Changing a nanobody against a 3-hydroxyacyl-CoA dehydrogenase domain

The target was a 3-hydroxyacyl-CoA dehydrogenase NAD binding domain-containing protein from Pentapetalae.

Target sequence: MAEIKRIGVVGGGQMGSGIAQIAAVNGFEVWIHDSDSEALSRAKTSISSGIQNLVSKRKLTSGEGVEAVNSITYALSLEDFCSVDIVIEAIVESEDVKKKLFFQLDGIVKSSAILASNTSSISITRLASATKRPTQVNTIVLSSPLQVM

Starting nanobody, numbered sequentially along the chain: EVQLVESGGGLVQPGGSLRLSCAASGFTSSNYVMAWFRQAPGKEREGVSGIRTGSGTTYYADSVKGRFTISSDNAKNTVYLQMNSLRPEDTAVYYCARGIFYFDGDDLYALIPYWGKGTLVTVSS

This is the structural model for those sequences.
């Protein structure tokens, strides 16, 4: 399994924007796409504001903030995901919609890429069946709270 | 190629102890979260414990606080889960996981693309 350095995010809502922001501040190259161009524009505003807030709270240096902002590409097409190591879907919780997305991505992304879902309610096995890479379709855990002790 | 390999699972009586190990290899990144998850039969996978390898900050689910301890040996790229006072409800497959980032605050949330194959822990009389 290759080490992940390039992350694609599908969905410009609050979850997708949060994933993209966190990935960028942790030094990944990030592509984010939404089929709704207004959602993608709102994601750009939200992520930029979130990173600037981290700088103002001194959780990032100004230089780190600039690097994070510059590491994000707001992709107008899923075709821009051709070089990513993993795609994380953060779209509507619908099996049919997610299957169609994974079928599309399977034809776009490189053969070594992982297709990941943050769903807890939809069968990963059934999503994987929509692709020719079923062993590279995975779950990403985003909301498993562990408390600091 | 990157890899996570768990070890240390087995059968233990209630009240007993086990230590799980997770050896990581092939990674070049130096700032990451290592975590343990578990999945009992018929249940969803749940977070158990995590550690930020840089700061050493540790995280625990409420159900294991005071009984389980996570630690890391960064020189060996290995993370441990010491499990004490084991109960039958701790029976599960335990997975080592490596997160690529996390949310700030008192809660740990991670995107976790890297998973081991799991090691079975059975707590039974």
């Amino acid at each position: 399994m290759a080490e992940i350095k390039r992350i694609g995010v599908v969905g410009g809502g609050q979850m997708g924007s949060g994933i993209a922001q966190i990935a960028a501040v942790n030094g990944f190259e990030v592509w984010i796409h939404d089929s709704d161009s207004e959602a993608l524009s709102r994601a750009k505003t939200s992520i930029s504001s979130g990173i600037q807030n981290l700088v103002s709270k001194r959780k990032l240096t100004s230089g780190e903030g600039v690097e994070a902002v510059n590491s994000i590409t707001y992709a107008l097409s899923l075709e821009d995901f051709c070089s990513v190591d993993i795609v994380i879907e953060a779209i509507v919780e619908s099996e049919d919609v997610k299957k169609k997305l994974f079928f599309q991505l399977d034809g776009i992304v490189k053969s070594s890429a992982i297709l990941a879902s943050n769903t807890s309610s939809i069968s990963i096995t059934r999503l994987a069946s929509a692709t020719k890479r079923p062993t590279q379709v995975n779950t990403i855990v985003l909301s498993s709270p562990l408390q600091v002790m | 190629e990157v890899q996570l390999v768990e070890s240390g699972g087995g059968l233990v009586q209630p009240g007993g102890s086990l230590r799980l190990s997770c050896a990581a290899s092939g990674f070049t990144s130096s700032n990451y979260v290592m975590a343990w998850f578990r999945q009992a039969p018929g249940k969803e996978r749940e977070g158990v414990s995590g550690i930020r390898t840089g700061s050493g900050t540790t995280y625990y689910a409420d159900s294991v606080k005071g009984r389980f301890t996570i630690s890391s040996d960064n020189a060996k790229n290995t993370v441990y889960l010491q499990m004490n006072s084991l109960r039958p409800e701790d029976t599960a497959v335990y997975y080592c996981a490596r997160g690529i980032f996390y949310f700030d605050g008192d809660d740990l949330y991670a995107l976790i693309p890297y998973w081991g194959k799991g090691t079975l822990v059975t707590v039974s009389s």

All structures and binding effects described here were predicted by computation, not measured.

Step 1. S29N, F101V and F103W together scored below the starting sequence and were dropped. In CDR1, Ser29 had hydrogen-bonded to target Glu3. In CDR3, Phe101 had grazed target Ile22 and Asn26, while Phe103 had no consistent contact. The variant could not be placed reliably, so the cause remained unclear.

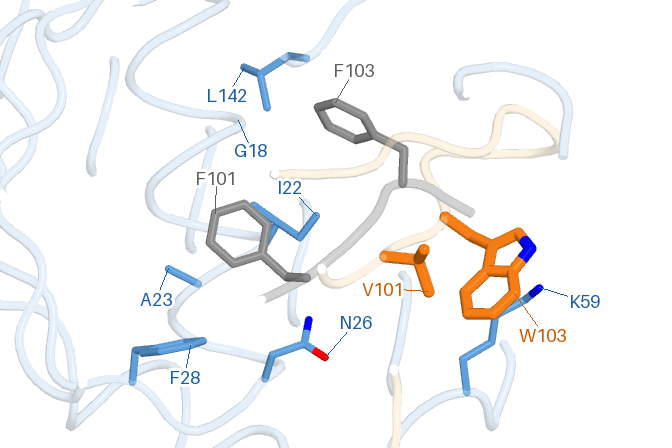
F101V and F103W near target Ile22, Asn26 and Phe28, with old side chains gray, new ones orange and target residues blue. Only one of the repeated predictions is pictured each time, with dashes for its possible hydrogen bonds; the text counts only contacts that most of the models share.

Step 2. With G50E and A110T, the design scored above the start and became the parent sequence. Gly50 in CDR2 had only brushed target Leu146, whereas Glu50 packed against target loop residues Ser144 and Pro145. In CDR3, Thr110 extended alanine's light contact to span target Ile140 through Ser143. The larger side chains may have filled space along this loop, though the binder also shifted position.

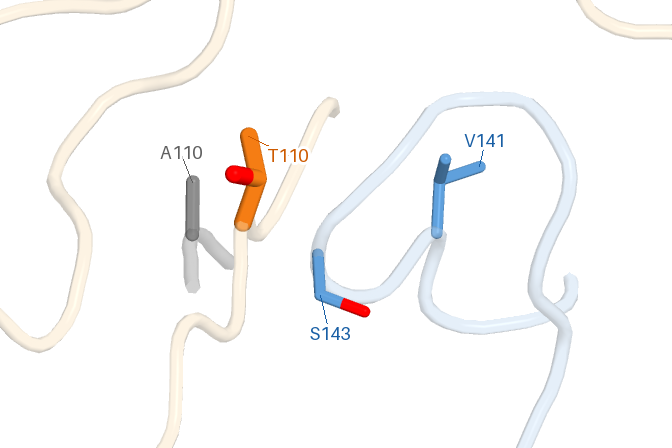
A110T beside target Val141 and Ser143.

Step 3. G26L, Y59K, I100N and F103S scored below the parent sequence and were discarded. Binder Leu26 only grazed target Glu3, as glycine had, and CDR2 position 59 moved from target Pro145 to Leu146 as the pose shifted. Asn100 reached target Asn26 but put a polar amide against target Phe28, and Ser103 lost phenylalanine's packing on target Ile19. Reduced hydrophobic contact plausibly outweighed new backbone hydrogen bonds to target Val141 and Ser143.

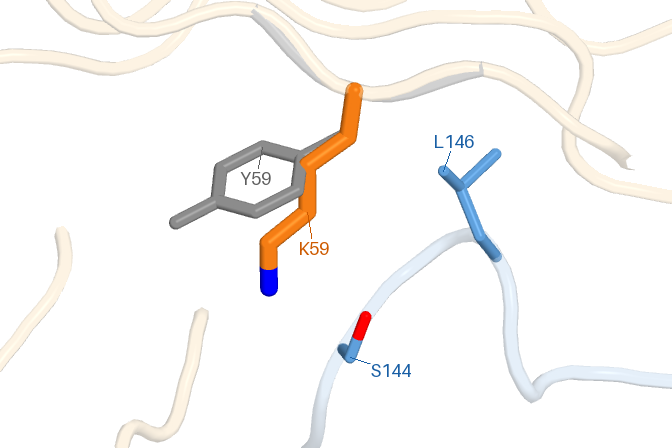
Y59K near target Ser144 and Leu146, with the old binder laid onto the new pose.

Step 4. The CDR1 pair F27A and T28R scored far below the parent sequence, gave no dependable pose and was rejected. Binder Thr28 had hydrogen-bonded to target Glu3 through both backbone and side chain, and a nearby acid did not guarantee that arginine would fit. Binder Phe27 had hardly touched the target, but its ring may have supported the loop from within.

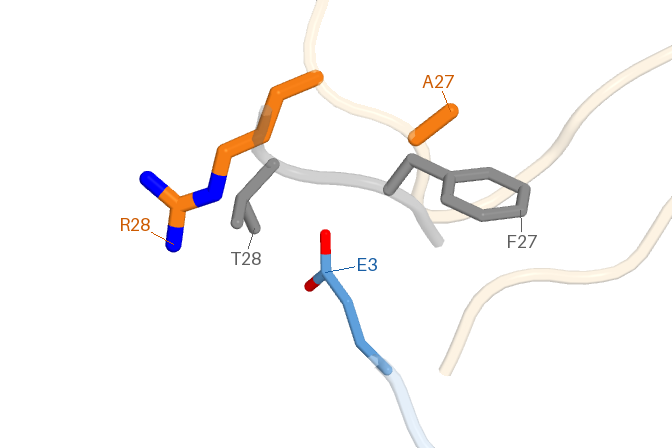
T28R and F27A near target Glu3, with the variant laid onto the earlier design's pose.

Step 5. T28I, N31D, F101V and F103V scored below the parent sequence, which was retained. Ile28, lacking a hydroxyl, kept only the backbone hydrogen bond to target Glu3, and position 31 stayed clear of the target. Binder Phe101 had covered target helix residues Ile22, Ala23 and Asn26 plus nearby Phe28; valine no longer reached Ala23. Val103 traded target Ile19 for Ile22. The shifted pose added backbone hydrogen bonds, but these apparently did not offset the losses, which included Glu50's packing on target Pro145.

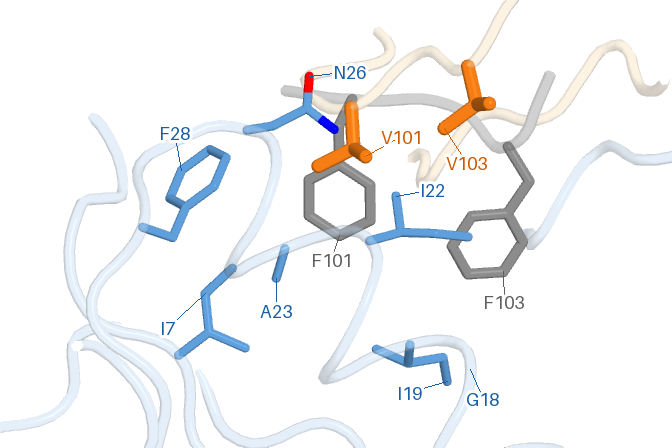
F101V and F103V near target Ile19, Ile22, Ala23 and Phe28.

Step 6. S29N with L111F scored about level with the parent sequence and was not kept. Asn29 made a backbone hydrogen bond to target Glu3. In CDR3, Phe111 preserved leucine's packing on target Ile88 and Ile140 and added strand residue Ile86. This hydrophobic patch seemed to accept a larger ring, but the extra contacts brought no net gain.

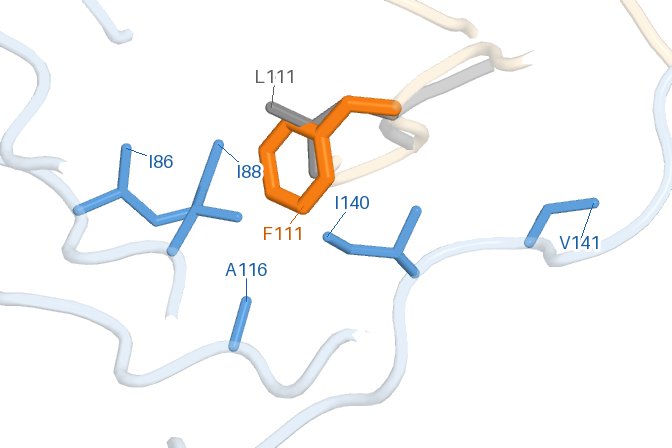
L111F among target Ile86, Ile88 and Ile140.

Step 7. Combining G26N, S29L, Y109F and L111S produced a design that scored far below the parent sequence and was set aside. No trustworthy pose emerged. Binder positions 26 and 29 had only skimmed target Glu3, and Tyr109 had rested on target Leu142. L111S was the likeliest culprit, since a small polar serine could hardly replace leucine against target Ile88 and Ile140.

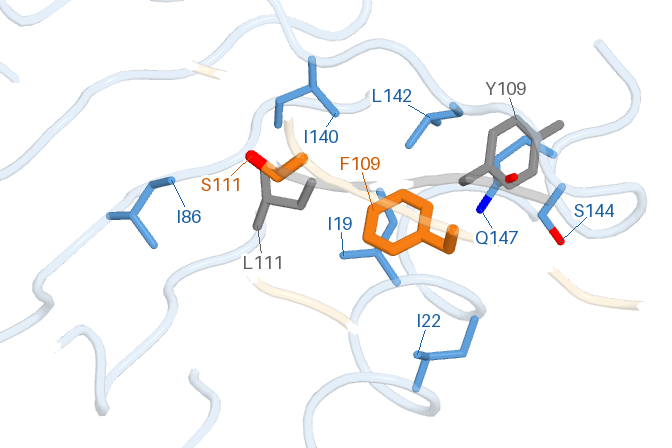
Y109F and L111S near target Ile86, Ile140 and Leu142.

Step 8. F101T and L111E scored far below the parent sequence and were abandoned. Both replaced hydrophobic CDR3 anchors, one on the target helix and one on target Ile88 and Ile140. Burying glutamate among isoleucines would strip water from a charge without supplying a partner. That explanation was only an inference, because the variant's placement was uncertain.

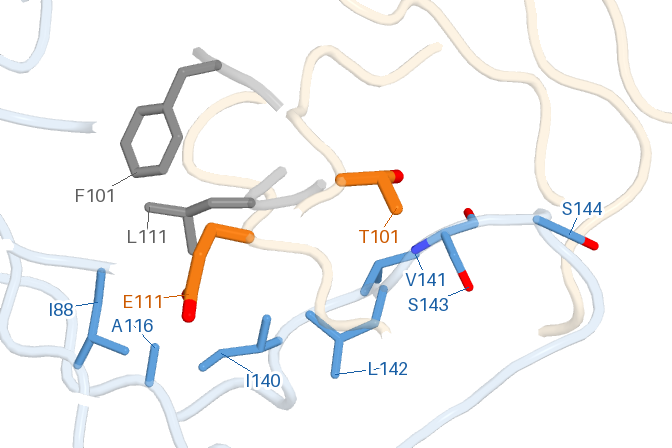
F101T and L111E with target Ile88, Ile140 and Leu142, the variant laid onto the earlier design's pose.

Step 9. E50I, F101V and Y109A scored below the parent sequence and went no further. In a shifted pose, Ile50 lost the contacts with target Ser144 and Pro145, Val101 had no steady target contact, and Ala109 left target Leu142 to graze Ile22. Binder Ile100 and Tyr102 picked up packing on the helix, but seemingly too little to compensate.

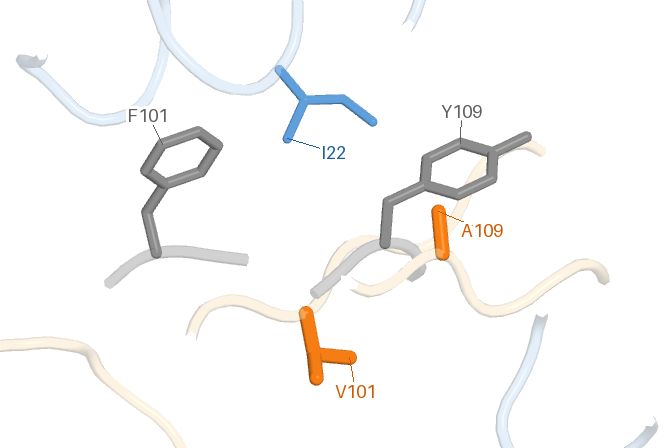
F101V and Y109A near target Ile22, with the old binder laid onto the new pose.

Step 10. The set F27L, F101W, F103L and P113E scored far below the parent sequence and was rejected, with no reliable pose. It altered the ring in CDR1 and both phenylalanines on the target helix. It also replaced CDR3's Pro113, which had packed on target Ile4, with a flexible, charged residue. Any of these changes could have disturbed the fit.

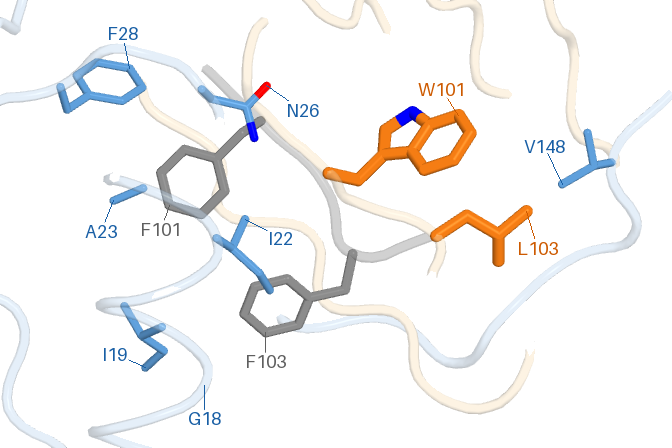
F101W and F103L near target Ile19, Ile22 and Phe28.

Step 11. F103L, Y109G and T110V scored roughly even with the parent sequence, which stayed in place. Leu103 packed on target Ile22 instead of Ile19, and Gly109 gave up tyrosine's packing on target Leu142. Val110 packed on target Ser143 and formed a backbone hydrogen bond with it. Binder Trp115 gained target Val141, while Glu50 lost target Pro145. Neither aromatic ring appeared essential in this combination.

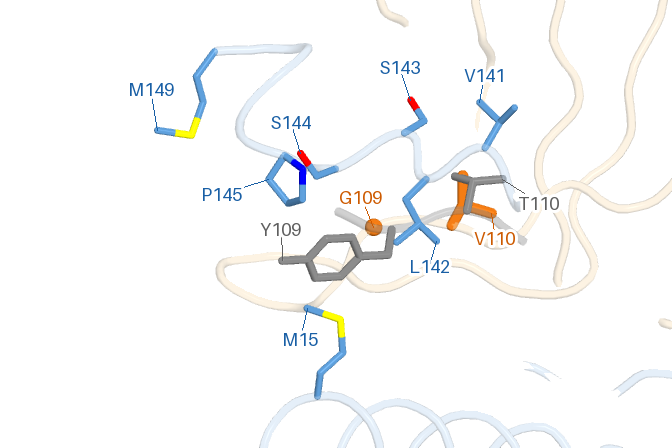
T110V and Y109G along target Val141, Leu142, Ser143 and Ser144.

Step 12. With I100G, Y109V, T110Y and Y114R, the design scored far below the parent sequence and was discarded. Binder Ile100 had packed on target Phe28. Tyr114 had covered target Met1, Glu3 and Ile4 and hydrogen-bonded to the Ile4 backbone. Losing these side chains, or crowding position 110 with a ring, might explain why no convincing pose was found.

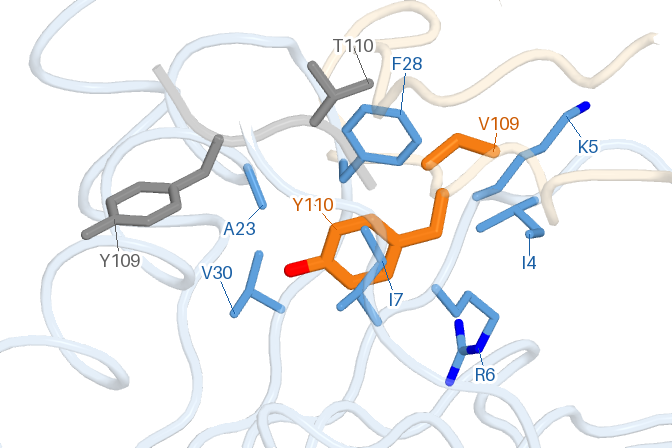
T110Y and Y109V with target Ile4, Ile7 and Phe28, the variant laid onto the earlier design's pose.

Step 13. G26M, F101M and F103I scored far below the parent sequence and were dropped. Binder Met26 still only grazed target Glu3. Met101 merely brushed target Ile22 and Asn26, and Ile103 exchanged packing on target Ile19 for a faint touch on Ile22. Glu50 also lost target Pro145. Hydrophobicity alone seemed insufficient on the helix, where phenylalanine's broad, flat ring at 101 may have mattered.

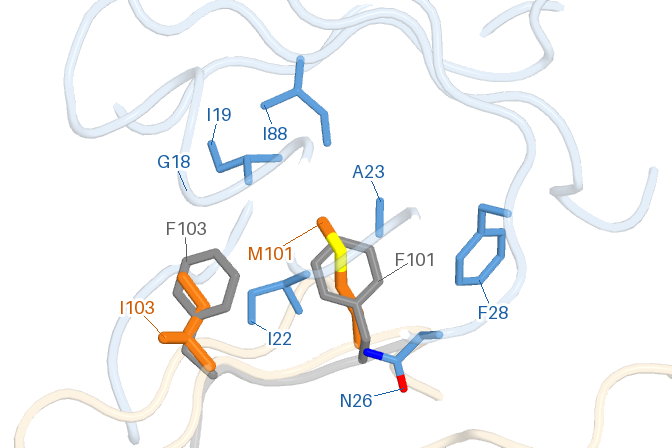
F101M and F103I near target Ile19, Ile22 and Asn26.

Step 14. F27H paired with P113A scored far below the parent sequence and was not kept. The complex could not be modelled with confidence. Alanine lacked the ring that Pro113 had set against target Ile4, and histidine made binder position 27 more polar. Either might have altered a loop's shape, but their effects could not be separated.

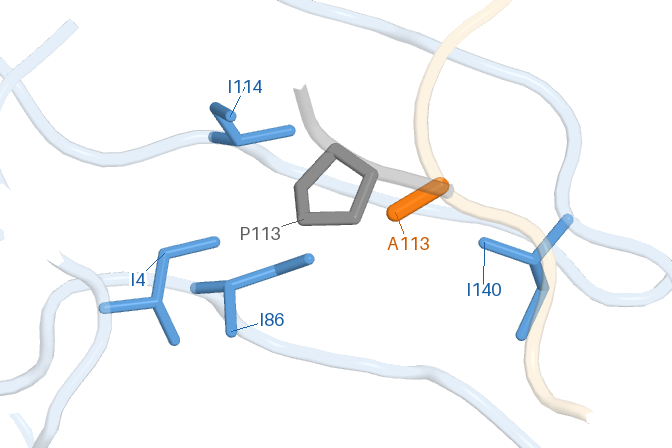
P113A near target Ile4, Ile86 and Ile140.

Step 15. I100L and Y109G scored above the parent sequence and replaced it. Leu100 kept the packing on target Phe28 and also reached target Ile4, perhaps because leucine branches farther from the backbone than isoleucine. Gly109 only skimmed target Leu142 and Ser143, but may have let CDR3 settle more easily. Neither change was tested alone.

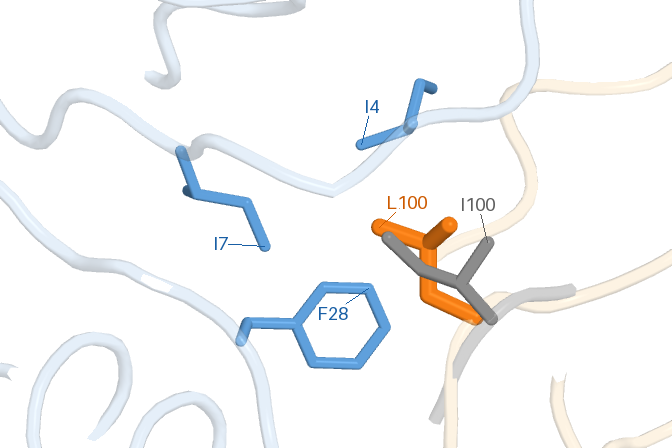
I100L beside target Ile4, Ile7 and Phe28.

Step 16. T53S, G54R, Y102S and T110V scored above the new parent sequence and were carried forward. CDR2 positions 53 and 54 had no steady target contact before or after, and Ser102 lost tyrosine's slight touch on target Ile22. Val110 lay lightly along target Ile140 to Leu142, without the backbone hydrogen bond to Ser143 that threonine had by then formed. The gain may have been indirect: binder Asn31 acquired a hydrogen bond to target Asn26, and Leu111 gained packing on target Ile88.

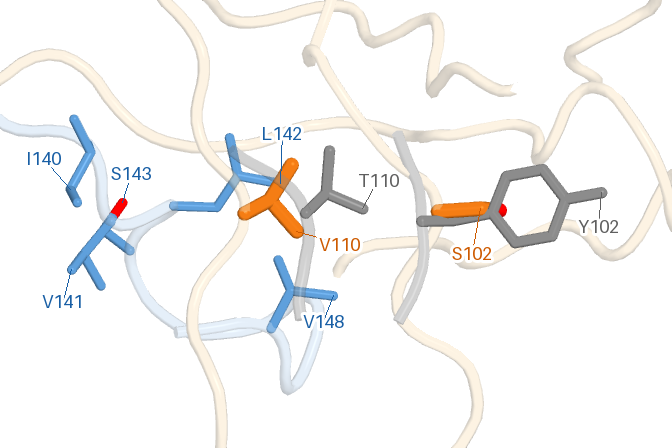
T110V and Y102S with target Ile140, Val141, Leu142 and Ser143.

Step 17. The CDR2 changes E50G, R52N and S55G scored above the parent sequence and were adopted. None of the old residues, including Glu50 by this point, held a steady target contact, and the restored Gly50 only brushed target Leu146. The pose shifted, so that Leu111 reached target Ile19, Pro113 packed on target Ile140, and Ile112 formed a backbone hydrogen bond with target Val141. Binder Glu1 and Asn31 lost their contacts with target Met1 and Asn26. A less bulky CDR2 may have allowed CDR3 to seat more closely.

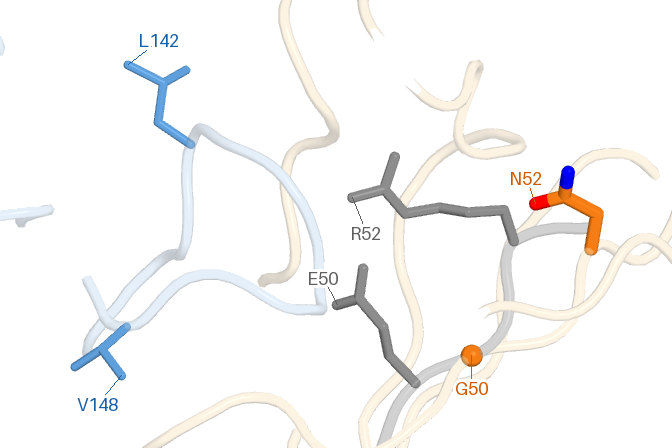
E50G and R52N near target Leu142 and Val148.

The design from step 17 was the best overall, scoring far above the start with a confidently predicted interface. It carried R52N, T53S, G54R, S55G, I100L, Y102S, Y109G and A110V.

Final sequence: EVQLVESGGGLVQPGGSLRLSCAASGFTSSNYVMAWFRQAPGKEREGVSGINSRGGTTYYADSVKGRFTISSDNAKNTVYLQMNSLRPEDTAVYYCARGLFSFDGDDLGVLIPYWGKGTLVTVSS

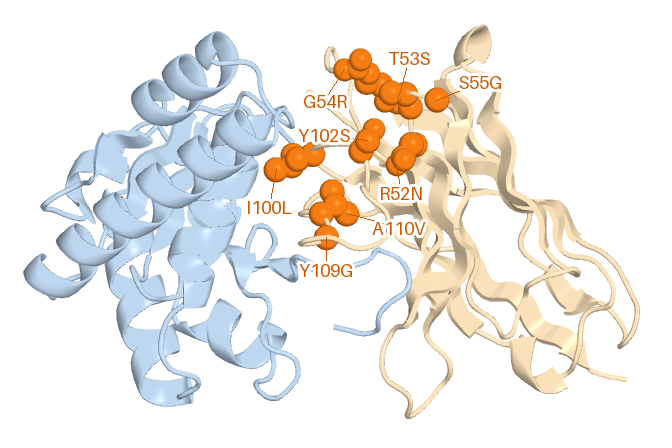
The whole final complex, with the target pale blue, the binder pale orange and side chains that differ from the start as orange spheres.

The predictions favored a hydrophobic CDR3 spread across the target's helix and neighboring residues. Binder position 111 suited leucine or phenylalanine against target Ile88 and Ile140, position 100 suited leucine against target Ile4 and Phe28, and position 101 suited phenylalanine against target Ile22 and Asn26. Binder Pro113 and Tyr114 covered target Ile4, while Val110, Ile112 and Trp115 hydrogen-bonded to the backbone of target Leu142, Val141 and Thr139, respectively. At the target's N-terminus, binder Val2 paired with Met1, and the small hydroxyl side chain of Thr28 suited Glu3.

Binder positions 103 and 109 were more permissive, with glycine at 109 appearing in a favored pair, and the preference at 50 seemed to depend on the pose. The predictions argued against polar or charged residues at 111, against shrinking 100 to glycine or making it polar, and against replacing binder Phe27, Thr28, Phe101, Pro113 or Tyr114. Because every step combined changes, these preferences remained inferences about predicted binding.